Biochemist: The target is the KH-like domain of the GTPase Der from Acidovorax ebreus.

Target sequence: RKMPTPVLTRLLQEAVQFQSPKRSGMFRPKMRYAHQGGMNPPVIVIHGNSLEHVTDAYKRFLEARFRKEFDLVGTPLRIEMKTSS

Starting minibinder: QPERDGLSRDEILDEAFDFAWELGMSIAKNGELPDPLPEFKYESRILDRIERLAIAIMEERLRKARAAGRERPTYDEAIEAILKIYRRAERLLQ

Folding the sequences together gives this model.
């Protein structure tokens, strides 16, 4: 269940390219990179800007893509968002 | 913070990440830096420093791949270099 930072970051950027997060008023979420924050249960920490405005629907979209890529279907997966600065 | 030339931390980090990403994708896809290099949206001394360090890190990544008998790094190796540049930029702004 290791999720290396470069792999998570590539998958994140591919997901954003496929379907970008929607603007929230004047805020445009920017997702930069991801790393593993825990293993049991798996936690993915996403760093970027204006991430507090990411919708729950978009978080579920990301969860589904990460679960598929790491064969985690049926496994609890948590995504944590960290806004820079 | 005169080296920032009026840019916020977020503006500098957004520019640094985008620059590093474009360089990293170019070396992974093409085995060479983009020519011409991408331009920053802003002029600043800190971005000039970040540009030089980004070029040096990507050139070292290319040298390592070639020393291992490959023409170019993998995408994952390039992303490692991208993140190294980003973390260096973060430290410059502390």
């Amino acid at each position: 269940r290791k999720m290396p930072t470069p792999v998570l970051t590539r998958l994140l950027q591919e997901a954003v390219q496929f379907q970008s997060p929607k603007r929230s008023g004047m805020f445009r979420p920017k997702m930069r990179y991801a790393h593993q924050g825990g293993m049991n249960p798996p936690v993915i920490v996403i760093h970027g800007n204006s991430l507090e405005h990411v919708t729950d629907a978009y978080k579920r979209f990301l969860e589904a893509r990460f679960r598929k890529e790491f064969d985690l279907v049926g496994t609890p997966l948590r995504i944590e968002m960290k806004t820079s600065s | 913070q005169p080296e920032r030339d009026g840019l916020s931390r977020d503006e500098i980090l957004d520019e640094a990440f985008d620059f590093a990403w474009e360089l990293g994708m170019s070396i992974a896809k093409n085995g060479e830096l983009p020519d011409p290099l991408p331009e920053f949206k802003y002029e600043s001394r800190i971005l000039d420093r970040i540009e030089r360090l980004a070029i040096a890190i990507m050139e070292e990544r290319l040298r390592k791949a070639r020393a291992a008998g490959r023409e170019r790094p993998t995408y994952d190796e390039a992303i490692e270099a991208i993140l190294k540049i980003y973390r260096r930029a973060e430290r410059l702004l502390q």

Structural biologist: All structures and binding outcomes here are computed predictions, not measurements.

Biochemist: What does I79S do to the binder?

Structural biologist: It is predicted to be deleterious. Ile79, on binder helix 3, rests against the target's helical Pro6, Thr9 and Arg10. The mutant cannot be placed reliably, perhaps because serine is too small and polar for that patch.

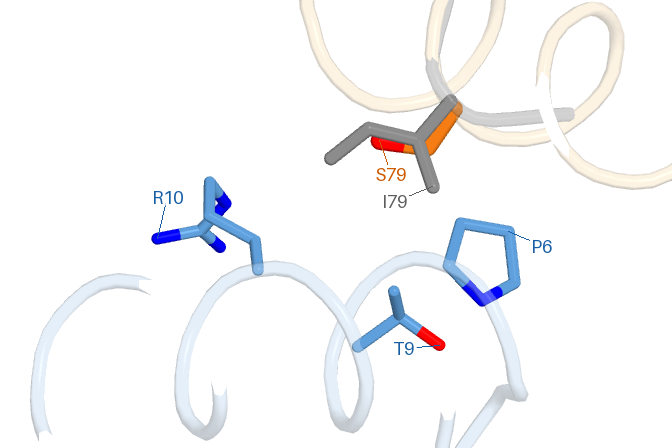
I79S overlaid on the earlier pose, with the old side chain gray, the new one orange, and target Pro6, Thr9 and Arg10 blue. Each close-up shows one of several predicted models, with close polar atoms joined by dashes; only those that persist from model to model count as bonds in the text.

Biochemist: And D76K, on the same helix?

Structural biologist: Predicted affinity is lower. Asp76 touches target Pro6 and forms a salt bridge with target Arg10. No trustworthy pose emerges with lysine, whose positive charge would plausibly repel that arginine.

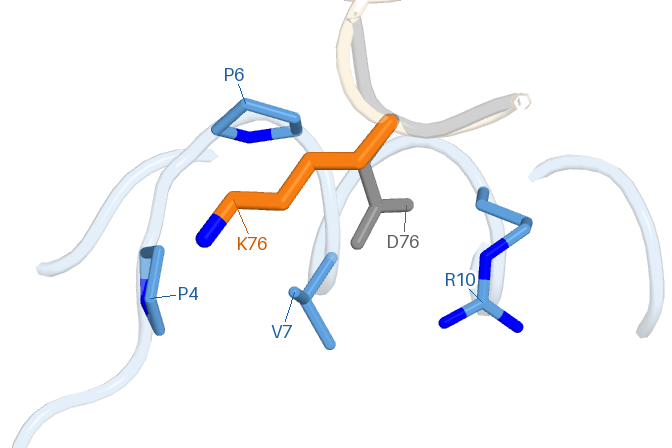
D76K overlaid on the earlier pose, near target Pro6 and Arg10.

Biochemist: How about I79L?

Structural biologist: The modelled interface deteriorates, leaving the binding geometry uncertain. Leucine matches isoleucine in size and greasiness but branches differently, so shape seems to matter against target Pro6, Thr9 and Arg10.

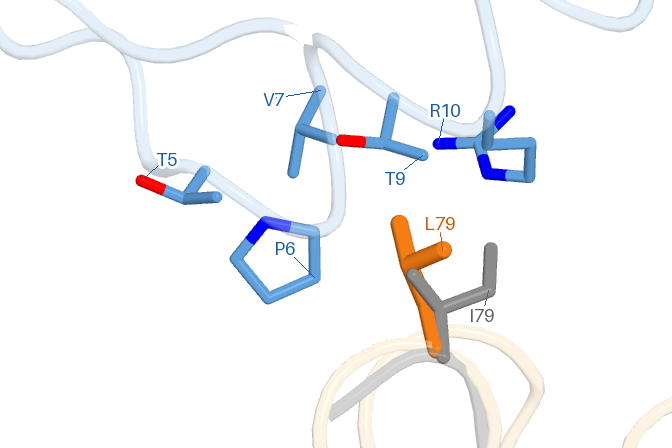
I79L overlaid on the earlier pose, beside target Pro6, Thr9 and Arg10.

Biochemist: What happens with D14K+L83Q?

Structural biologist: The pair is predicted to be deleterious, so the start remains the running best. Asp14, on binder helix 1, pairs with target Arg32, while Leu83 on helix 3 meets target Tyr33. The mutant has no dependable pose; charge reversal, lost hydrophobic packing or both could be responsible.

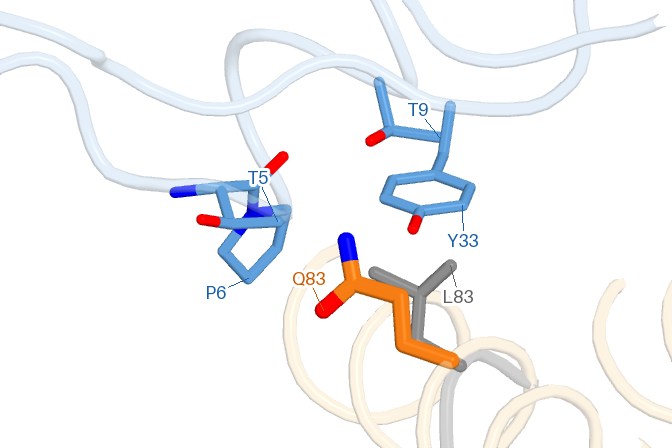
L83Q overlaid on the earlier pose, with target Thr5, Pro6, Thr9 and Tyr33.

Biochemist: And Y75Q?

Structural biologist: Predicted affinity is higher, making this the running best. On helix 3, Tyr75 only grazes target Arg10, whereas glutamine settles against it. A flexible polar side chain may fit more easily beside the arginine.

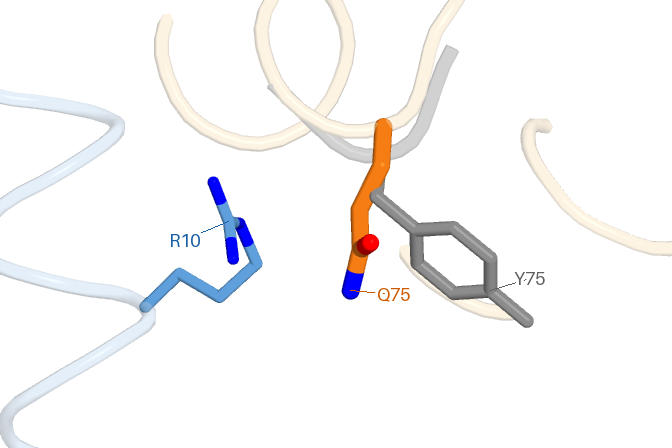
Y75Q beside target Arg10.

Biochemist: What about F17W?

Structural biologist: The modelled interface improves, and the swap is carried forward with Y75Q. Phe17, on helix 1, lies against target Arg32; tryptophan keeps that contact and also reaches target Tyr33. Its larger ring probably covers more of that strand.

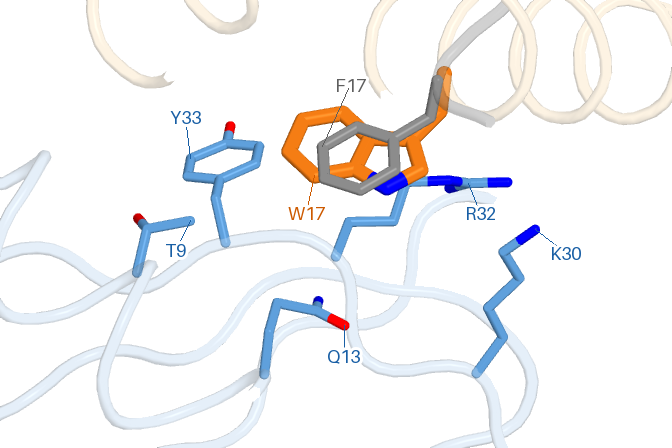
F17W among target Gln13, Lys30, Arg32 and Tyr33.

Biochemist: How does Y86V fare?

Structural biologist: It is predicted to be neutral, and is not kept. Valine gives up Tyr86's packing from helix 3 onto target Arg32 and Tyr33. Binder Asp14 and Asp18 lose salt bridges to target Lys30, but Asp18 gains one to target Arg32, and binder Trp21 meets target Thr9. These shifts may offset one another.

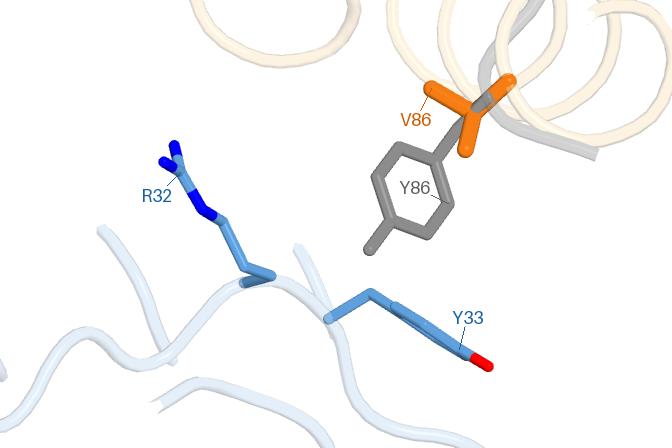
Y86V beside target Arg32 and Tyr33.

Biochemist: And L13H, on helix 1?

Structural biologist: Predicted affinity is lower. Both side chains merely brush target Arg32, and binder Asp14 even gains a hydrogen bond to target Asn49. The contacts don't explain this result.

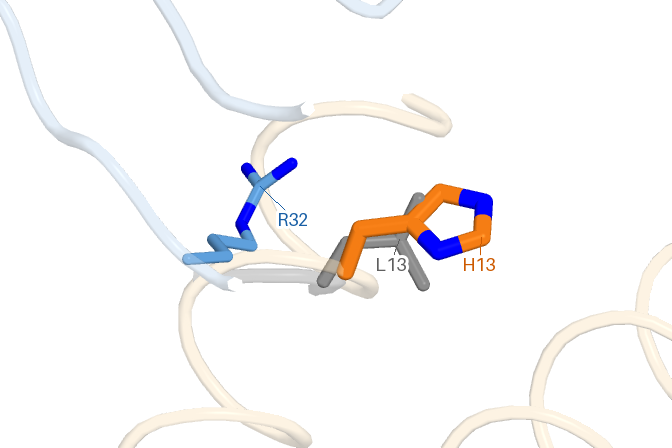
L13H near target Arg32.

Biochemist: What does E80V+L83I do?

Structural biologist: The modelled interface improves greatly, giving a new running best. On helix 3, Val80 touches target Pro6 as glutamate did, while Ile83 keeps target Tyr33 and trades Thr5 for Thr9. Binder Arg9 gains hydrogen bonds to Ser84 and the backbone of Ser85 in a target loop, also leaning on Ser85. Binder Asp18 lets go of target Lys30, and binder Gln75 of target Arg10. Branched nonpolar side chains may suit the proline and threonine surface, but neither swap can be credited alone.

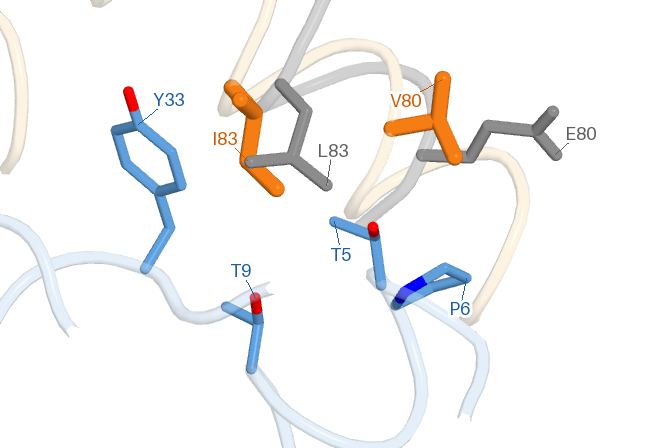
E80V+L83I with target Thr5, Pro6, Thr9 and Tyr33.

Biochemist: How about I79E?

Structural biologist: It is predicted to be strongly deleterious. Isoleucine's packing against target Pro6, Thr9 and Arg10 gives way to an unreliable pose. Glutamate could in principle pair with the arginine, but taken with serine and leucine, it suggests this spot needs a particular hydrophobic shape.

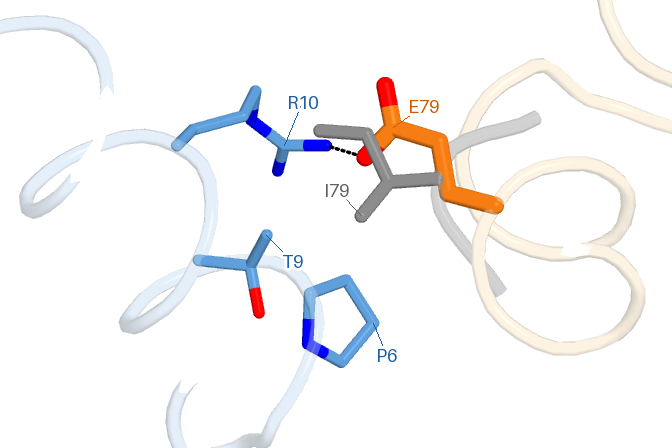
I79E beside target Pro6, Thr9 and Arg10.

Biochemist: And E90K?

Structural biologist: The modelled interface deteriorates. Glu90, late in helix 3, hydrogen-bonds to target Ser84, whereas lysine only skims target Tyr33, His47 and Ser84. Binder Arg9 also loses its bond to Ser84, and binder Trp17 its contact with target Gln13. Lysine cannot accept a hydrogen bond, which may be the problem.

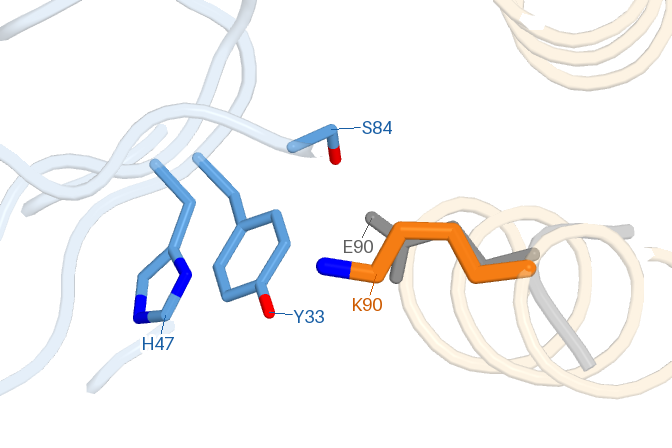
E90K near target Tyr33, His47 and Ser84.

Biochemist: What comes of L13Y?

Structural biologist: Predicted affinity is essentially unchanged, so Leu13 stays. Leucine hardly reaches target Ser84; tyrosine lies against target Asn49 and Ser84 and hydrogen-bonds to the Ser85 backbone. Binder Tyr86 gains hydrogen bonds to Asn49 and Ser84, and binder Glu90 packs against Ser84. However, binder Arg9 loses its Ser84 bond and Ser85 packing, possibly cancelling those gains.

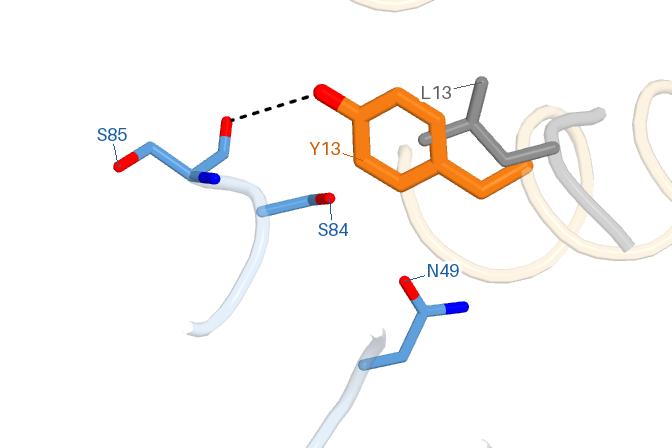
L13Y with target Asn49, Ser84 and Ser85.

Biochemist: And W17F+E90K?

Structural biologist: Predicted affinity is much lower. Phenylalanine retains tryptophan's contacts with target Gln13 and Arg32, while Lys90 again forfeits the bond to target Ser84. Binder Arg9 loses its hydrogen bonds and binder Asp14 its bridge to target Lys30, although binder Asp10 and Asp18 engage target Ser85 and Arg32, respectively. The drop exceeds that of E90K alone, suggesting the smaller ring adds a cost.

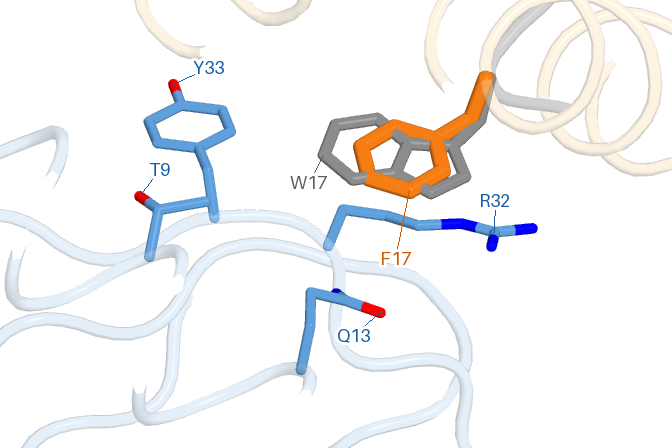
W17F with target Thr9, Gln13, Arg32 and Tyr33.

Biochemist: What about R9N+I83M?

Structural biologist: The modelled interface deteriorates sharply. On helix 1, Asn9 loses arginine's hold on target Ser84 and Ser85, perhaps for lack of reach. Met83 keeps target Tyr33 but shifts from Thr9 to Thr5. Target Lys30 switches from binder Asp14 to Asp18, and binder Trp17 and Arg87 part from target Gln13 and Tyr33, respectively. The swaps' effects cannot be separated.

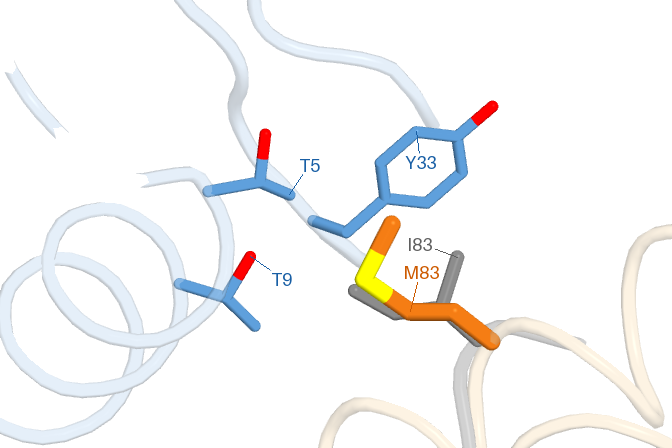
I83M beside target Thr5, Thr9 and Tyr33.

Biochemist: How does W17F+V80A fare?

Structural biologist: This mutant is predicted to be highly deleterious. Phe17 still meets target Gln13 and Arg32, but Ala80 scarcely reaches target Pro6, where valine sat. Binder Arg87 leaves target Tyr33, while binder Asp18 gains a bridge to Arg32. Both swaps shrink side chains, so either or both may loosen the packing.

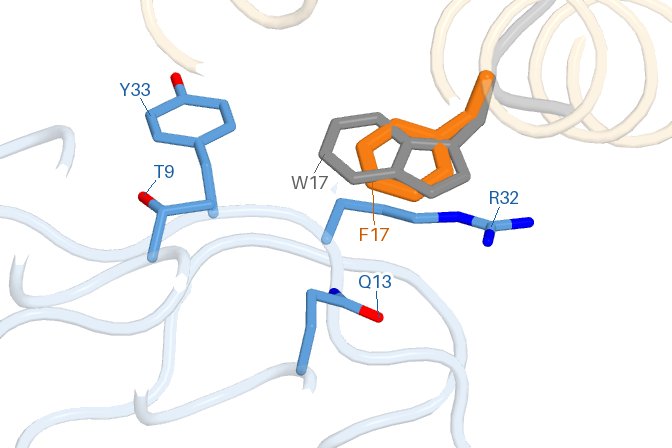
W17F near target Thr9, Gln13, Arg32 and Tyr33.

Biochemist: And D14Q?

Structural biologist: Predicted affinity is far lower. Asp14 forms salt bridges with Lys30 and Arg32 on the target's strand, whereas glutamine offers only a hydrogen bond to Arg32. That basic pair appears to need a negative partner.

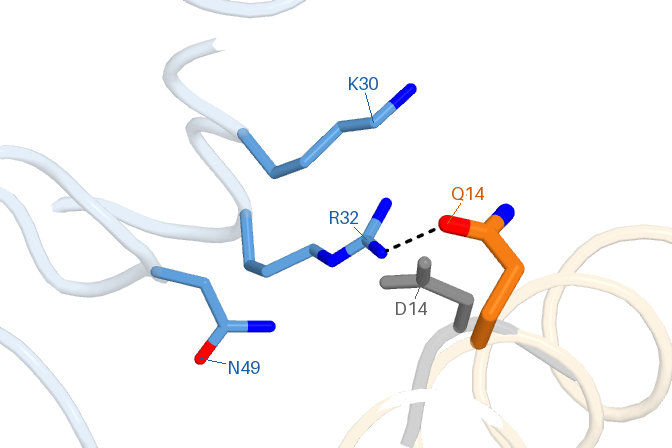
D14Q with target Lys30, Arg32 and Asn49.

Biochemist: Which design is best overall?

Structural biologist: The one carrying F17W+Y75Q+E80V+L83I, with a confidently modelled interface and much higher predicted affinity than the start.

Its sequence: QPERDGLSRDEILDEAWDFAWELGMSIAKNGELPDPLPEFKYESRILDRIERLAIAIMEERLRKARAAGRERPTQDEAIVAIIKIYRRAERLLQ

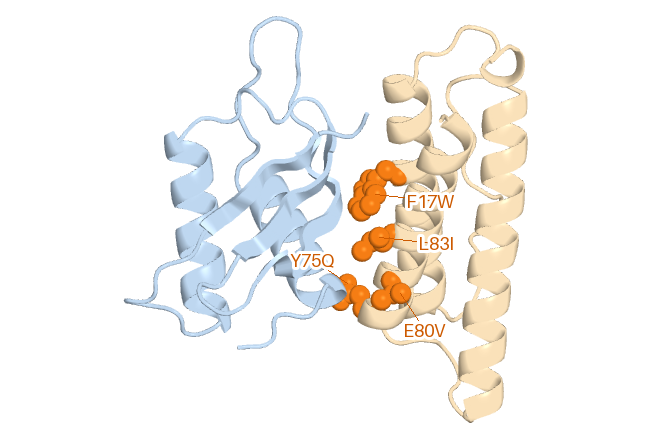
The final complex, with the target pale blue, the binder pale orange, and side chains that differ from the start as orange spheres.

Biochemist: What does this target want from a binder?

Structural biologist: Against the target's helix, the predictions favor branched hydrophobic residues on binder helix 3: specifically Ile79, plus Val80 and Ile83 as a pair, with Asp76 countering target Arg10. Gln75 is preferred to tyrosine, though its contact does not persist.

On binder helix 1, they favor acidic Asp14 opposite target Lys30 and Arg32, and the broad ring of Trp17 against target Gln13 and Arg32. At the target's serine loop, they favor hydrogen bonds from binder Glu90 and probably Arg9.

They disfavor lysine at binder positions 76 and 90, losing the negative charge at 14, histidine at 13, shrinking 17 and 80 together, and even leucine at 79. Valine at 86 and tyrosine at 13 are tolerated, so gaining or losing contacts need not change predicted affinity.